# An antibody Fv against a bacterial HMA domain protein

The surface covered by this antibody Fv centres on one β-strand of its target, a bacterial HMA domain-containing protein. The strand mixes charged and hydrophobic side chains, offers backbone groups for hydrogen bonding, and is flanked by neighbouring strands and a loop.

Target sequence: MKKMLYSIAYFVSVLVVMSCGKEVKTEKAIVKIPTSICGECANTIKTAVMKLDGIKNVDVNTDTKLAMIEFIPASVKVSEIEDAIVMSGYGANDKAANKEAFEKLPDCCRKEEK

Starting design: VH: QVQLQQSGAEVKKPGESLKISCKGSGYSFTDTIIGWVRQMPGKGLEWMGIIIPELDFIRYSPSFQGQVTISADKSISTAYMQWSSLKASDTAMYYCAREEYEKVSGGVIPDERGFDIWGQGTMVTVSS VL: DIQMTQSPSTLSASVGDRVTITCRASQSIGSKLAWYQQKPGKAPKLLIYQASTLQSGVPSRFSGSESGTEFTLTISSLQPDDFATYYCQQDNDFPWTFGQGTKLEIK

Structure prediction before any mutation:
């Protein structure tokens, strides 16, 4: 409880300093998702990423196998976005999909084996 | 010296096809976003779309989706815009412009630094 | 789509004047706004990005500011070279829309 309170207070102090003279900054990441092949893939990925704090928008294009994610870099890192995608059963950039999560995906999401 | 060199002015008839080019030099073409901007005679600037050549990531303005094709050839540092069938209403100046971006861990995060280098423009005239 | 509304459409001013041009976004865009200058027959030139950051090589008499969804380009002491058309552009959401432009004319 005390450690969580200190972490929250520390986080608030950093945000206050960063917001001196400017509003909350957002950034966009373009993440390669080579195994995203169908609309169910897109929904699964979007749902998993949107659970993270600091995600503003997720747009998955299964034709180009790219996602564009708008996020608050003070709240979430690209590596955490990648991990959320991986744990939903899809590869993300250089990270391989979690094998157990992949095996639970619908058949359309497991085609192409890659 | 960083430059975007566009292909020369075009005079065309309605129904003809056209492909115009935008060649980059003096910088890494694969580290940039290339945007296309239309300016109709006497009018303001209109964002048509972008390509990130490294990723083949393409986005169109809804007003231009299905009307033009944006592409690039990384091997010659060139972006293209293409019409399959021109209309008189396509008469305009067409600019290409670049925006730099930051690469992060295999992903791309656009720097949002705006279009800092512009081509000289390609005037396209479509008349019967 | 995010609409960017510039005002005024035309502004007449004299050398030495302080000039203010406003751009209002139809929804929140954070600081994701750029200002461009365009002279007749020439490509646009980037002046300011991220609402307030001056592009390299742009004179310090140019500045940008923001308040909510309202963005302001200021020229502190107008020079002869500054007579041009000015555009804002948001790059927060696709499509990256431009304002309609503000023509700055010599009085």
């Amino acid at each position: 409880m005390k450690k969580m309170l200190y972490s929250i207070a520390y986080f608030v102090s950093v945000l206050v300093v960063m917001s001196c003279g400017k509003e909350v900054k957002t950034e966009k990441a373009i993440v390669k998702i080579p195994t995203s092949i169908c609309g169910e893939c897109a929904n699964t990925i979007k749902t998993a990423v949107m659970k993270l704090d600091g995600i503003k928008n997720v747009d998955v294009n299964t034709d180009t196998k790219l996602a564009m994610i708008e996020f608050i870099p003070a709240s979430v890192k690209v590596s955490e976005i990648e991990d959320a995608i991986v744990m939903s059963g899809y590869g993300a950039n250089d990270k391989a999909a979690n094998k157990e999560a992949f095996e639970k995906l619908p058949d359309c999401c497991r085609k192409e084996e890659k | 010296q960083v430059q975007l060199q566009q292909s020369g002015a075009e005079v065309k008839k309605p129904g003809e096809s056209l492909k115009i080019s935008c060649k980059g030099s003096g910088y890494s073409f694969t580290d940039t976003i290339i945007g296309w901007v239309r300016q109709m005679p006497g009018k303001g600037l209109e964002w048509m779309g972008i390509i990130i050549p490294e990723l083949d990531f393409i986005r169109y303005s809804p007003s231009f989706q299905g009307q033009v094709t944006i592409s690039a050839d990384k091997s010659i540092s060139t972006a293209y815009m293409q019409w399959s069938s021109l209309k008189a209403s396509d008469t305009a100046m067409y600019y290409c412009a670049r925006e730099e971006y930051e690469k992060v861990s295999g992903g791309v995060i656009p720097d949002e630094r705006g279009f800092d280098i512009w081509g000289q423009g390609t005037m396209v005239t479509v008349s019967s | 789509d995010i609409q960017m509304t510039q005002s005024p459409s035309t502004l007449s001013a004299s050398v030495g004047d302080r000039v203010t041009i406003t751009c209002r976004a139809s929804q929140s865009i954070g600081s994701k706004l750029a200002w461009y200058q365009q002279k007749p027959g020439k490509a646009p030139k980037l002046l300011i990005y991220q609402a307030s950051t001056l592009q390299s090589g742009v004179p310090s008499r140019f500045s940008g500011s923001e308040s909510g969804t309202e963005f302001t380009l200021t020229i502190s002491s107008l020079q002869p070279d500054d007579f041009a058309t000015y555009y804002c552009q948001q790059d927060n959401d696709f499509p990256w829309t431009f304002g309609q432009g503000t023509k700055l004319e010599i009085k």

Residues prefixed H: or L: belong to the binder's heavy or light chain, and unprefixed residues belong to the target. Numbering is sequential along each chain. All structures and binding effects here are model predictions, not experimental findings.

At the start, CDR-H3 lay along that strand, with H:V108 hydrogen-bonded backbone to backbone with I30, H:I109 against K28 and A29, and H:P110 against K28. In CDR-H2, H:L55 covered I30 and K32, and H:F57 covered I30 and L66. L:K32 hydrogen-bonded to T26, the L:N92 backbone bonded to K28, and L:F94 rested on M68. Like charges sat close together at L:K32 and K28, and at L:D93 and E70.

## Round 1: H:I109H

Predicted affinity following H:I109H turned out lower than that of the starting design. The isoleucine had rested against K28 and A29, whereas histidine left the model without a reliable pose. A flat, polar ring was probably a poor substitute for an aliphatic side chain here.

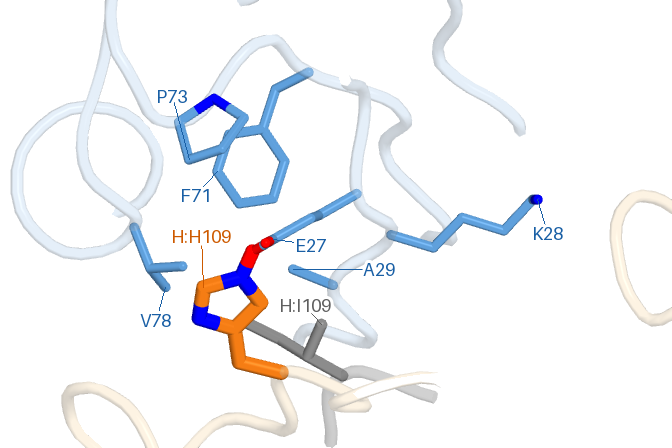
H:I109H near E27, K28, A29 and F71, with the old side chain gray, the new one orange and target residues blue. These views use one predicted model apiece and draw its polar contacts as dashes; the discussion ignores those that don't recur across predictions.

## Round 2: H:G106Y

In this model, H:G106Y appeared to leave the binder worse at binding the target. This CDR-H3 glycine had only grazed K32 and N93, and the tyrosine variant could not be placed with confidence. The loop may have lacked room for the ring, or needed glycine's backbone freedom.

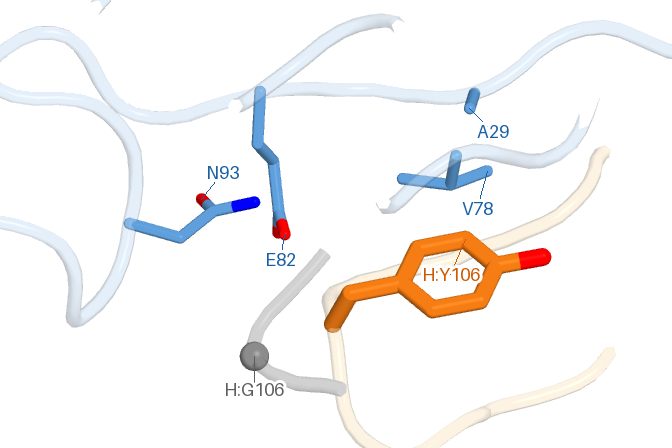
H:G106Y with A29, V78, E82 and N93.

## Round 3: H:F57V/L:G30E

Carrying H:F57V/L:G30E, the binder was predicted to be impaired relative to the starting design. No dependable pose emerged. Valine would cover less of I30 and L66 than phenylalanine had, while glutamate put a negative charge where the CDR-L1 glycine had brushed E23. Either could have been responsible.

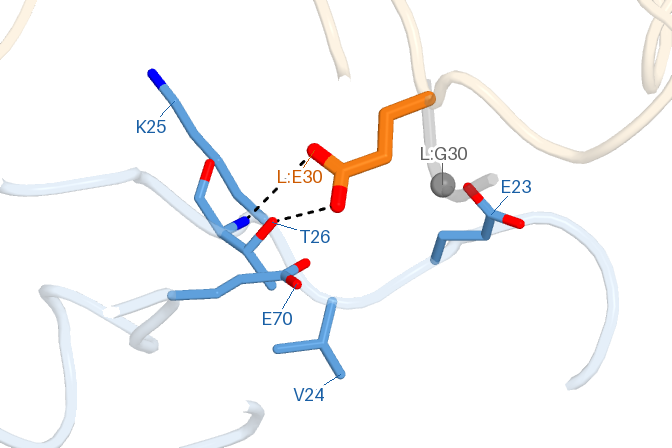
L:G30E with E23, T26 and E70.

## Round 4: L:D93L

With L:D93L, computed affinity was neither clearly raised nor lowered, and the starting design remained the current lead. Leucine removed the CDR-L3 charge beside E70 but made only glancing contact with T26, K56 and E70. The pose also shifted, and H:I109 lost its contact with K28, which may have offset any relief from repulsion.

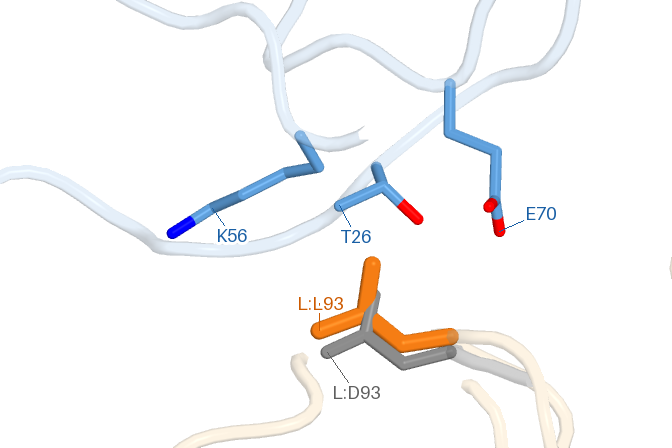
L:D93L with T26, K56 and E70, the old binder laid onto the new pose.

## Round 5: H:E102K/H:G107V

Predicted binding after H:E102K/H:G107V was stronger, and this design became the current lead. The glutamate had made no steady contact, but lysine formed a salt bridge with E27. Glycine had merely skimmed I30 and N93, whereas valine nestled against A29, V31, V78 and E82, reaching from the strand to a helix. H:I109 gave up its contact with K28. Both the charge pairing and the added hydrophobic burial plausibly helped, though neither mutation was tested alone.

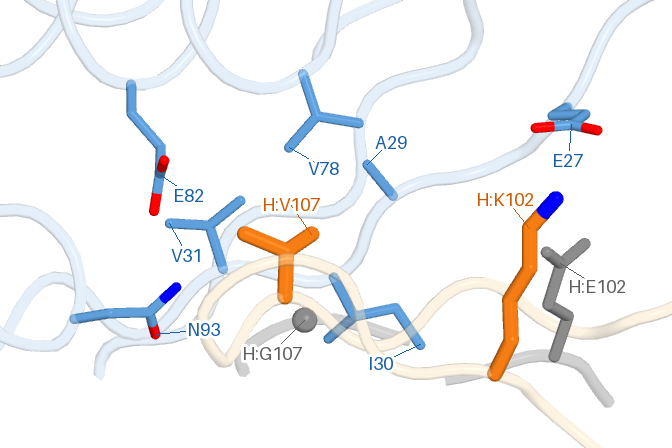
H:E102K/H:G107V with E27, A29, V31, V78 and E82.

## Round 6: H:K103R/H:I109V

The binder was altered by H:K103R/H:I109V, and its modelled grip on the target was greatly loosened. H:K103 had no steady partner, while H:I109 had by now been lying against E27 and A29. Both substitutions were chemically conservative, yet the model found no convincing arrangement for the complex.

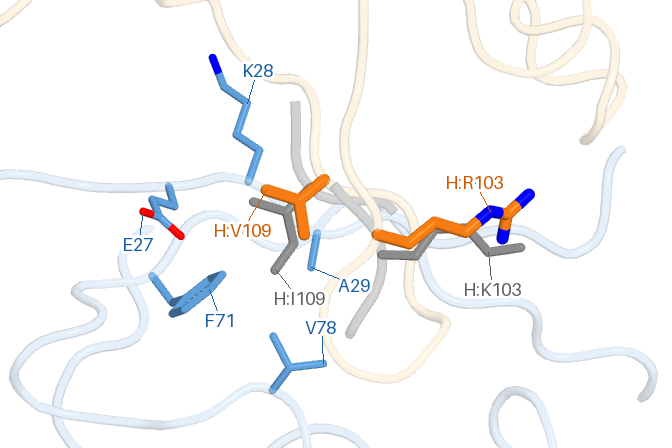
H:K103R/H:I109V with E27, K28, A29 and F71.

## Round 7: H:I109V

Predicted affinity following H:I109V alone turned out far lower than that of the current lead, again without a trustworthy pose. The valine was therefore sufficient for a loss like that of round 6. It is just one carbon smaller than isoleucine, so in this version of the loop the fit against E27 and A29 seemed to have little margin.

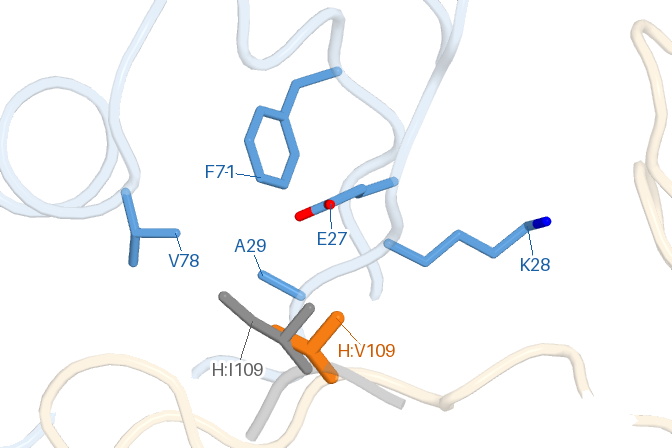
H:I109V with E27, K28, A29 and F71.

## Round 8: H:S105Y/L:K32T

In this model, H:S105Y/L:K32T appeared to leave the binder much worse at binding, with its placement uncertain. The CDR-H3 serine had lightly touched E82 and N93, and tyrosine may have crowded that spot. L:K32 had hydrogen-bonded to T26, including its backbone, across a distance that threonine probably could not span. The two effects could not be separated.

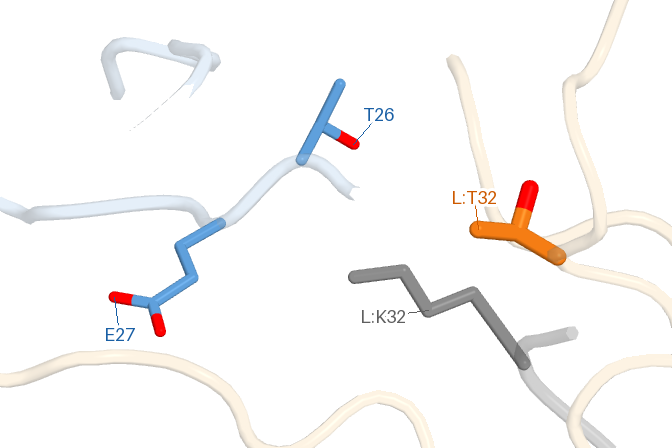
L:K32T with T26 and E27.

## Round 9: H:V108Y

Carrying H:V108Y, the binder was predicted to be severely impaired relative to the current lead, and no pose was well supported. The valine's bond to I30 ran between backbones, so tyrosine could in principle have kept it. I suspect that the small, β-branched side chain helped hold the loop against the strand, and that the bulky ring disturbed this pairing.

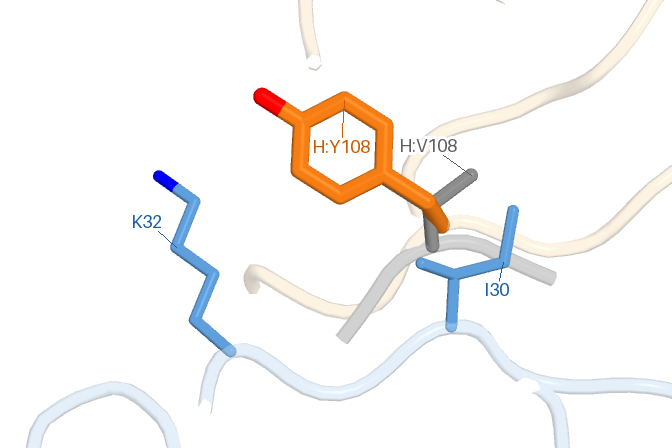
H:V108Y with I30 and K32.

## Round 10: H:V107G/L:W96L

With H:V107G/L:W96L, computed affinity was sharply lowered. The return to glycine removed the side chain that had met A29, V31, V78 and E82, and the pose became unreliable. That fitted a useful role for the valine without proving it. L:W96 in CDR-L3 had no steady target contact, but it may have supported the loops from within.

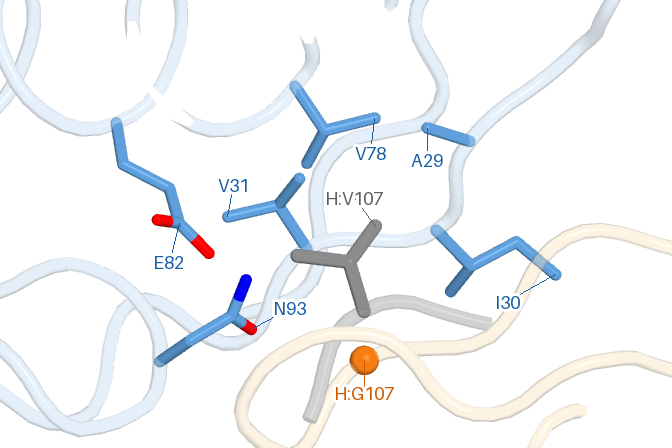
H:V107G with A29, V31, V78 and E82.

## Round 11: L:G30S/L:N92S

Predicted binding after L:G30S/L:N92S was stronger, making this the current lead. L:G30 had been bonding to E23 through its backbone, and serine, which adds a hydroxyl suited to an acidic partner, also hydrogen-bonded to E23. L:S92 preserved the asparagine's backbone bond to K28. Over in CDR-H2, H:R59 gained a salt bridge with D59. The benefit may thus have come partly from a subtle reseating of the Fv, and could not be assigned to either serine.

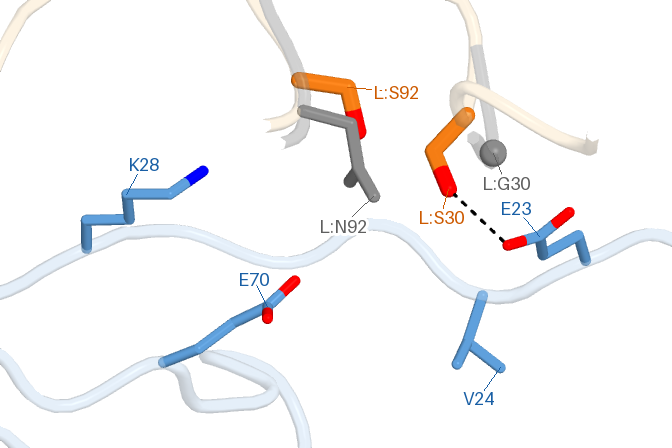
L:G30S/L:N92S with E23, K28 and E70.

## Round 12: H:V107L/L:S30T

The binder was altered by H:V107L/L:S30T, and its modelled grip was much loosened. The pose shifted. Leucine left the valine's site among A29, V31, V78 and E82 to lie against I30 and bond to its backbone, while threonine hydrogen-bonded to E70 in place of E23.

H:I109 gained a backbone bond with K28, H:V108 met E27, and H:E112 met K28, suggesting that CDR-H3 had slipped along the strand. These gains apparently did not repay the loss of the H:K102 salt bridge with E27, or of the contacts of H:L55 with K32 and H:V104 with V78. Which mutation drove the shift was unresolved.

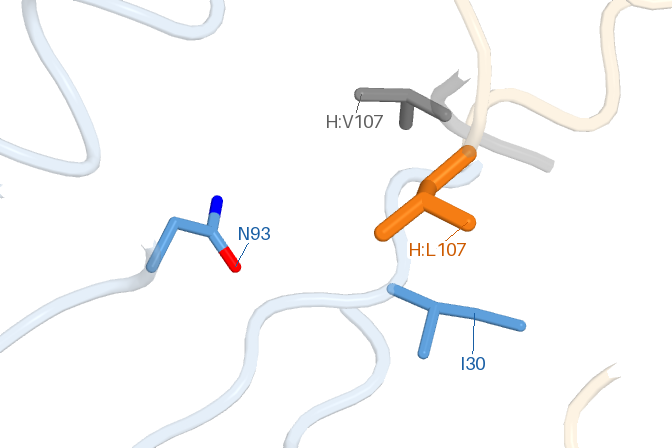
H:V107L with I30 and N93, the old binder laid onto the new pose.

## Round 13: H:I109V

Predicted affinity following H:I109V, now made alongside the two light-chain serines, turned out lower. This time the pose held, and valine contacted both E27 and A29 where isoleucine had contacted only E27. However, H:V107 lost touch with V31, so the smaller residue may have let the loop settle less favourably nearby.

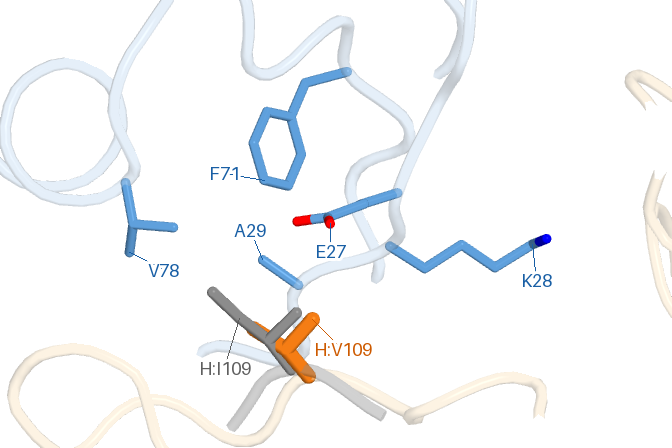
H:I109V with E27, K28, A29 and F71.

## Round 14: H:P110L

In this model, H:P110L appeared to leave the binder far better at binding, and it became the current lead. Proline had leaned on K28 but has no amide hydrogen to donate. Leucine formed a backbone-to-backbone hydrogen bond with K28 and laid its side chain against I30. Extending the strand pairing while covering a hydrophobic residue was the likely source of the gain.

The loop adjusted around it. H:I109 reached F71, and H:D111 came against E27 despite their like charges. H:V107 let go of A29, V31 and E82, keeping V78.

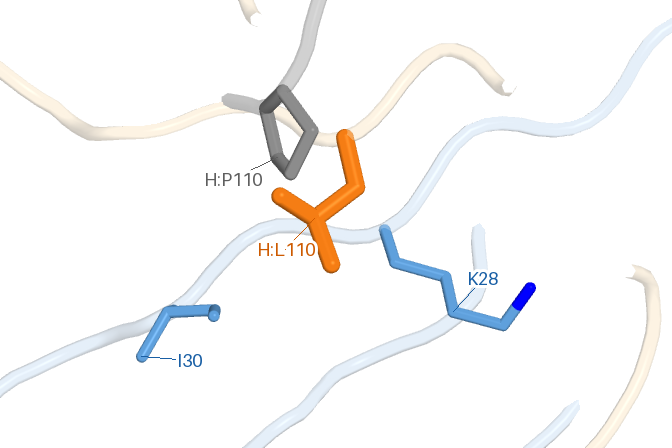
H:P110L with K28 and I30.

## Round 15: H:K102R/H:I109V

Carrying H:K102R/H:I109V, the binder was essentially unchanged in predicted binding, and the current lead was kept. Arginine maintained the salt bridge with E27, and valine matched isoleucine's contacts with E27, A29 and F71. The added backbone bond at H:L110 may have made the loop more forgiving of valine, although compensation by arginine could not be excluded.

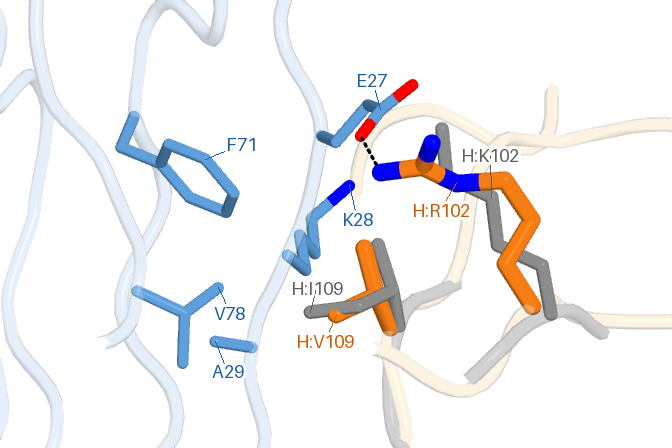
H:K102R/H:I109V with E27, A29 and F71.

## Round 16: H:I33V/L:S31T

With H:I33V/L:S31T, computed affinity was neither appreciably raised nor lowered, so neither mutation was kept. Neither isoleucine nor valine at this CDR-H1 position engaged the target steadily, and in CDR-L1 threonine gave up only the serine's faint contact with E23. Little effect would be expected from such conservative changes at the periphery.

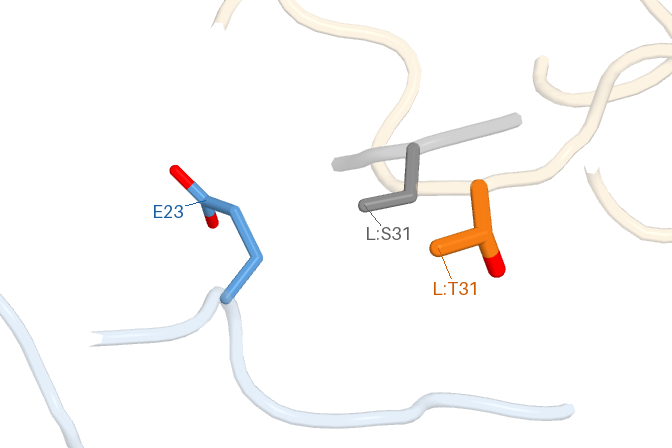
L:S31T with E23.

## The final design

The best design was that of round 14, carrying H:E102K/H:G107V/H:P110L/L:G30S/L:N92S. It was predicted to bind far better than the starting design, with a confidently modelled interface.

Final design: VH: QVQLQQSGAEVKKPGESLKISCKGSGYSFTDTIIGWVRQMPGKGLEWMGIIIPELDFIRYSPSFQGQVTISADKSISTAYMQWSSLKASDTAMYYCAREEYKKVSGVVILDERGFDIWGQGTMVTVSS VL: DIQMTQSPSTLSASVGDRVTITCRASQSISSKLAWYQQKPGKAPKLLIYQASTLQSGVPSRFSGSESGTEFTLTISSLQPDDFATYYCQQDSDFPWTFGQGTKLEIK

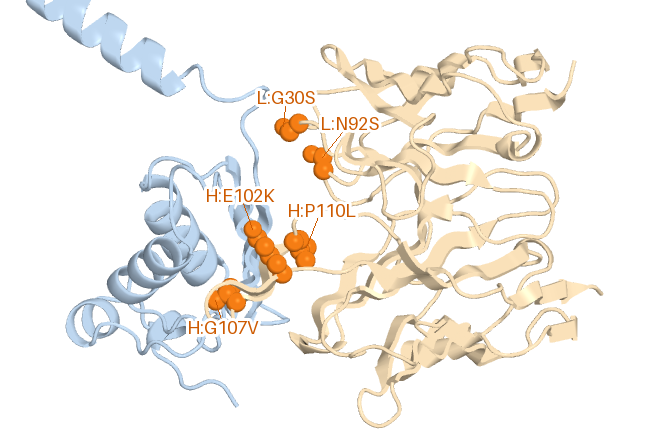
The whole final complex, with the target pale blue, the binder pale orange and side chains that differ from the start as orange spheres.

## What this target wants from a binder

Above all, the predictions favoured a CDR-H3 that paired with the target's strand, through backbone bonds from H:V108 to I30 and from H:L110 to K28. The preferred side chains were aliphatic: valine at H:107 against V78, supported by H:V104, valine at H:108, isoleucine at H:109 against E27, A29 and F71, and leucine rather than proline at H:110. H:L55, H:F57 and L:F94 extended the hydrophobic cover over I30, L66 and M68.

Around this core, the models favoured complementary charges, with lysine or perhaps arginine at H:102 for E27, H:R59 for D59, and H:E112 for K28. L:K32 and the L:S92 backbone supplied hydrogen bonds to T26 and K28. Serine at L:30 belonged to a favourable pair, though its bond to E23 was not evident in the final interface. Several like-charge neighbours persisted, and removing the one at L:93 brought no predicted gain.

The predictions argued against tyrosine at H:106 or H:108, histidine at H:109, and valine at H:109 while proline followed it. Shrinking H:F57, L:K32 or L:W96, putting tyrosine at H:105 or glutamate or threonine at L:30, and replacing H:V107 also looked risky, but those changes were tested only in pairs.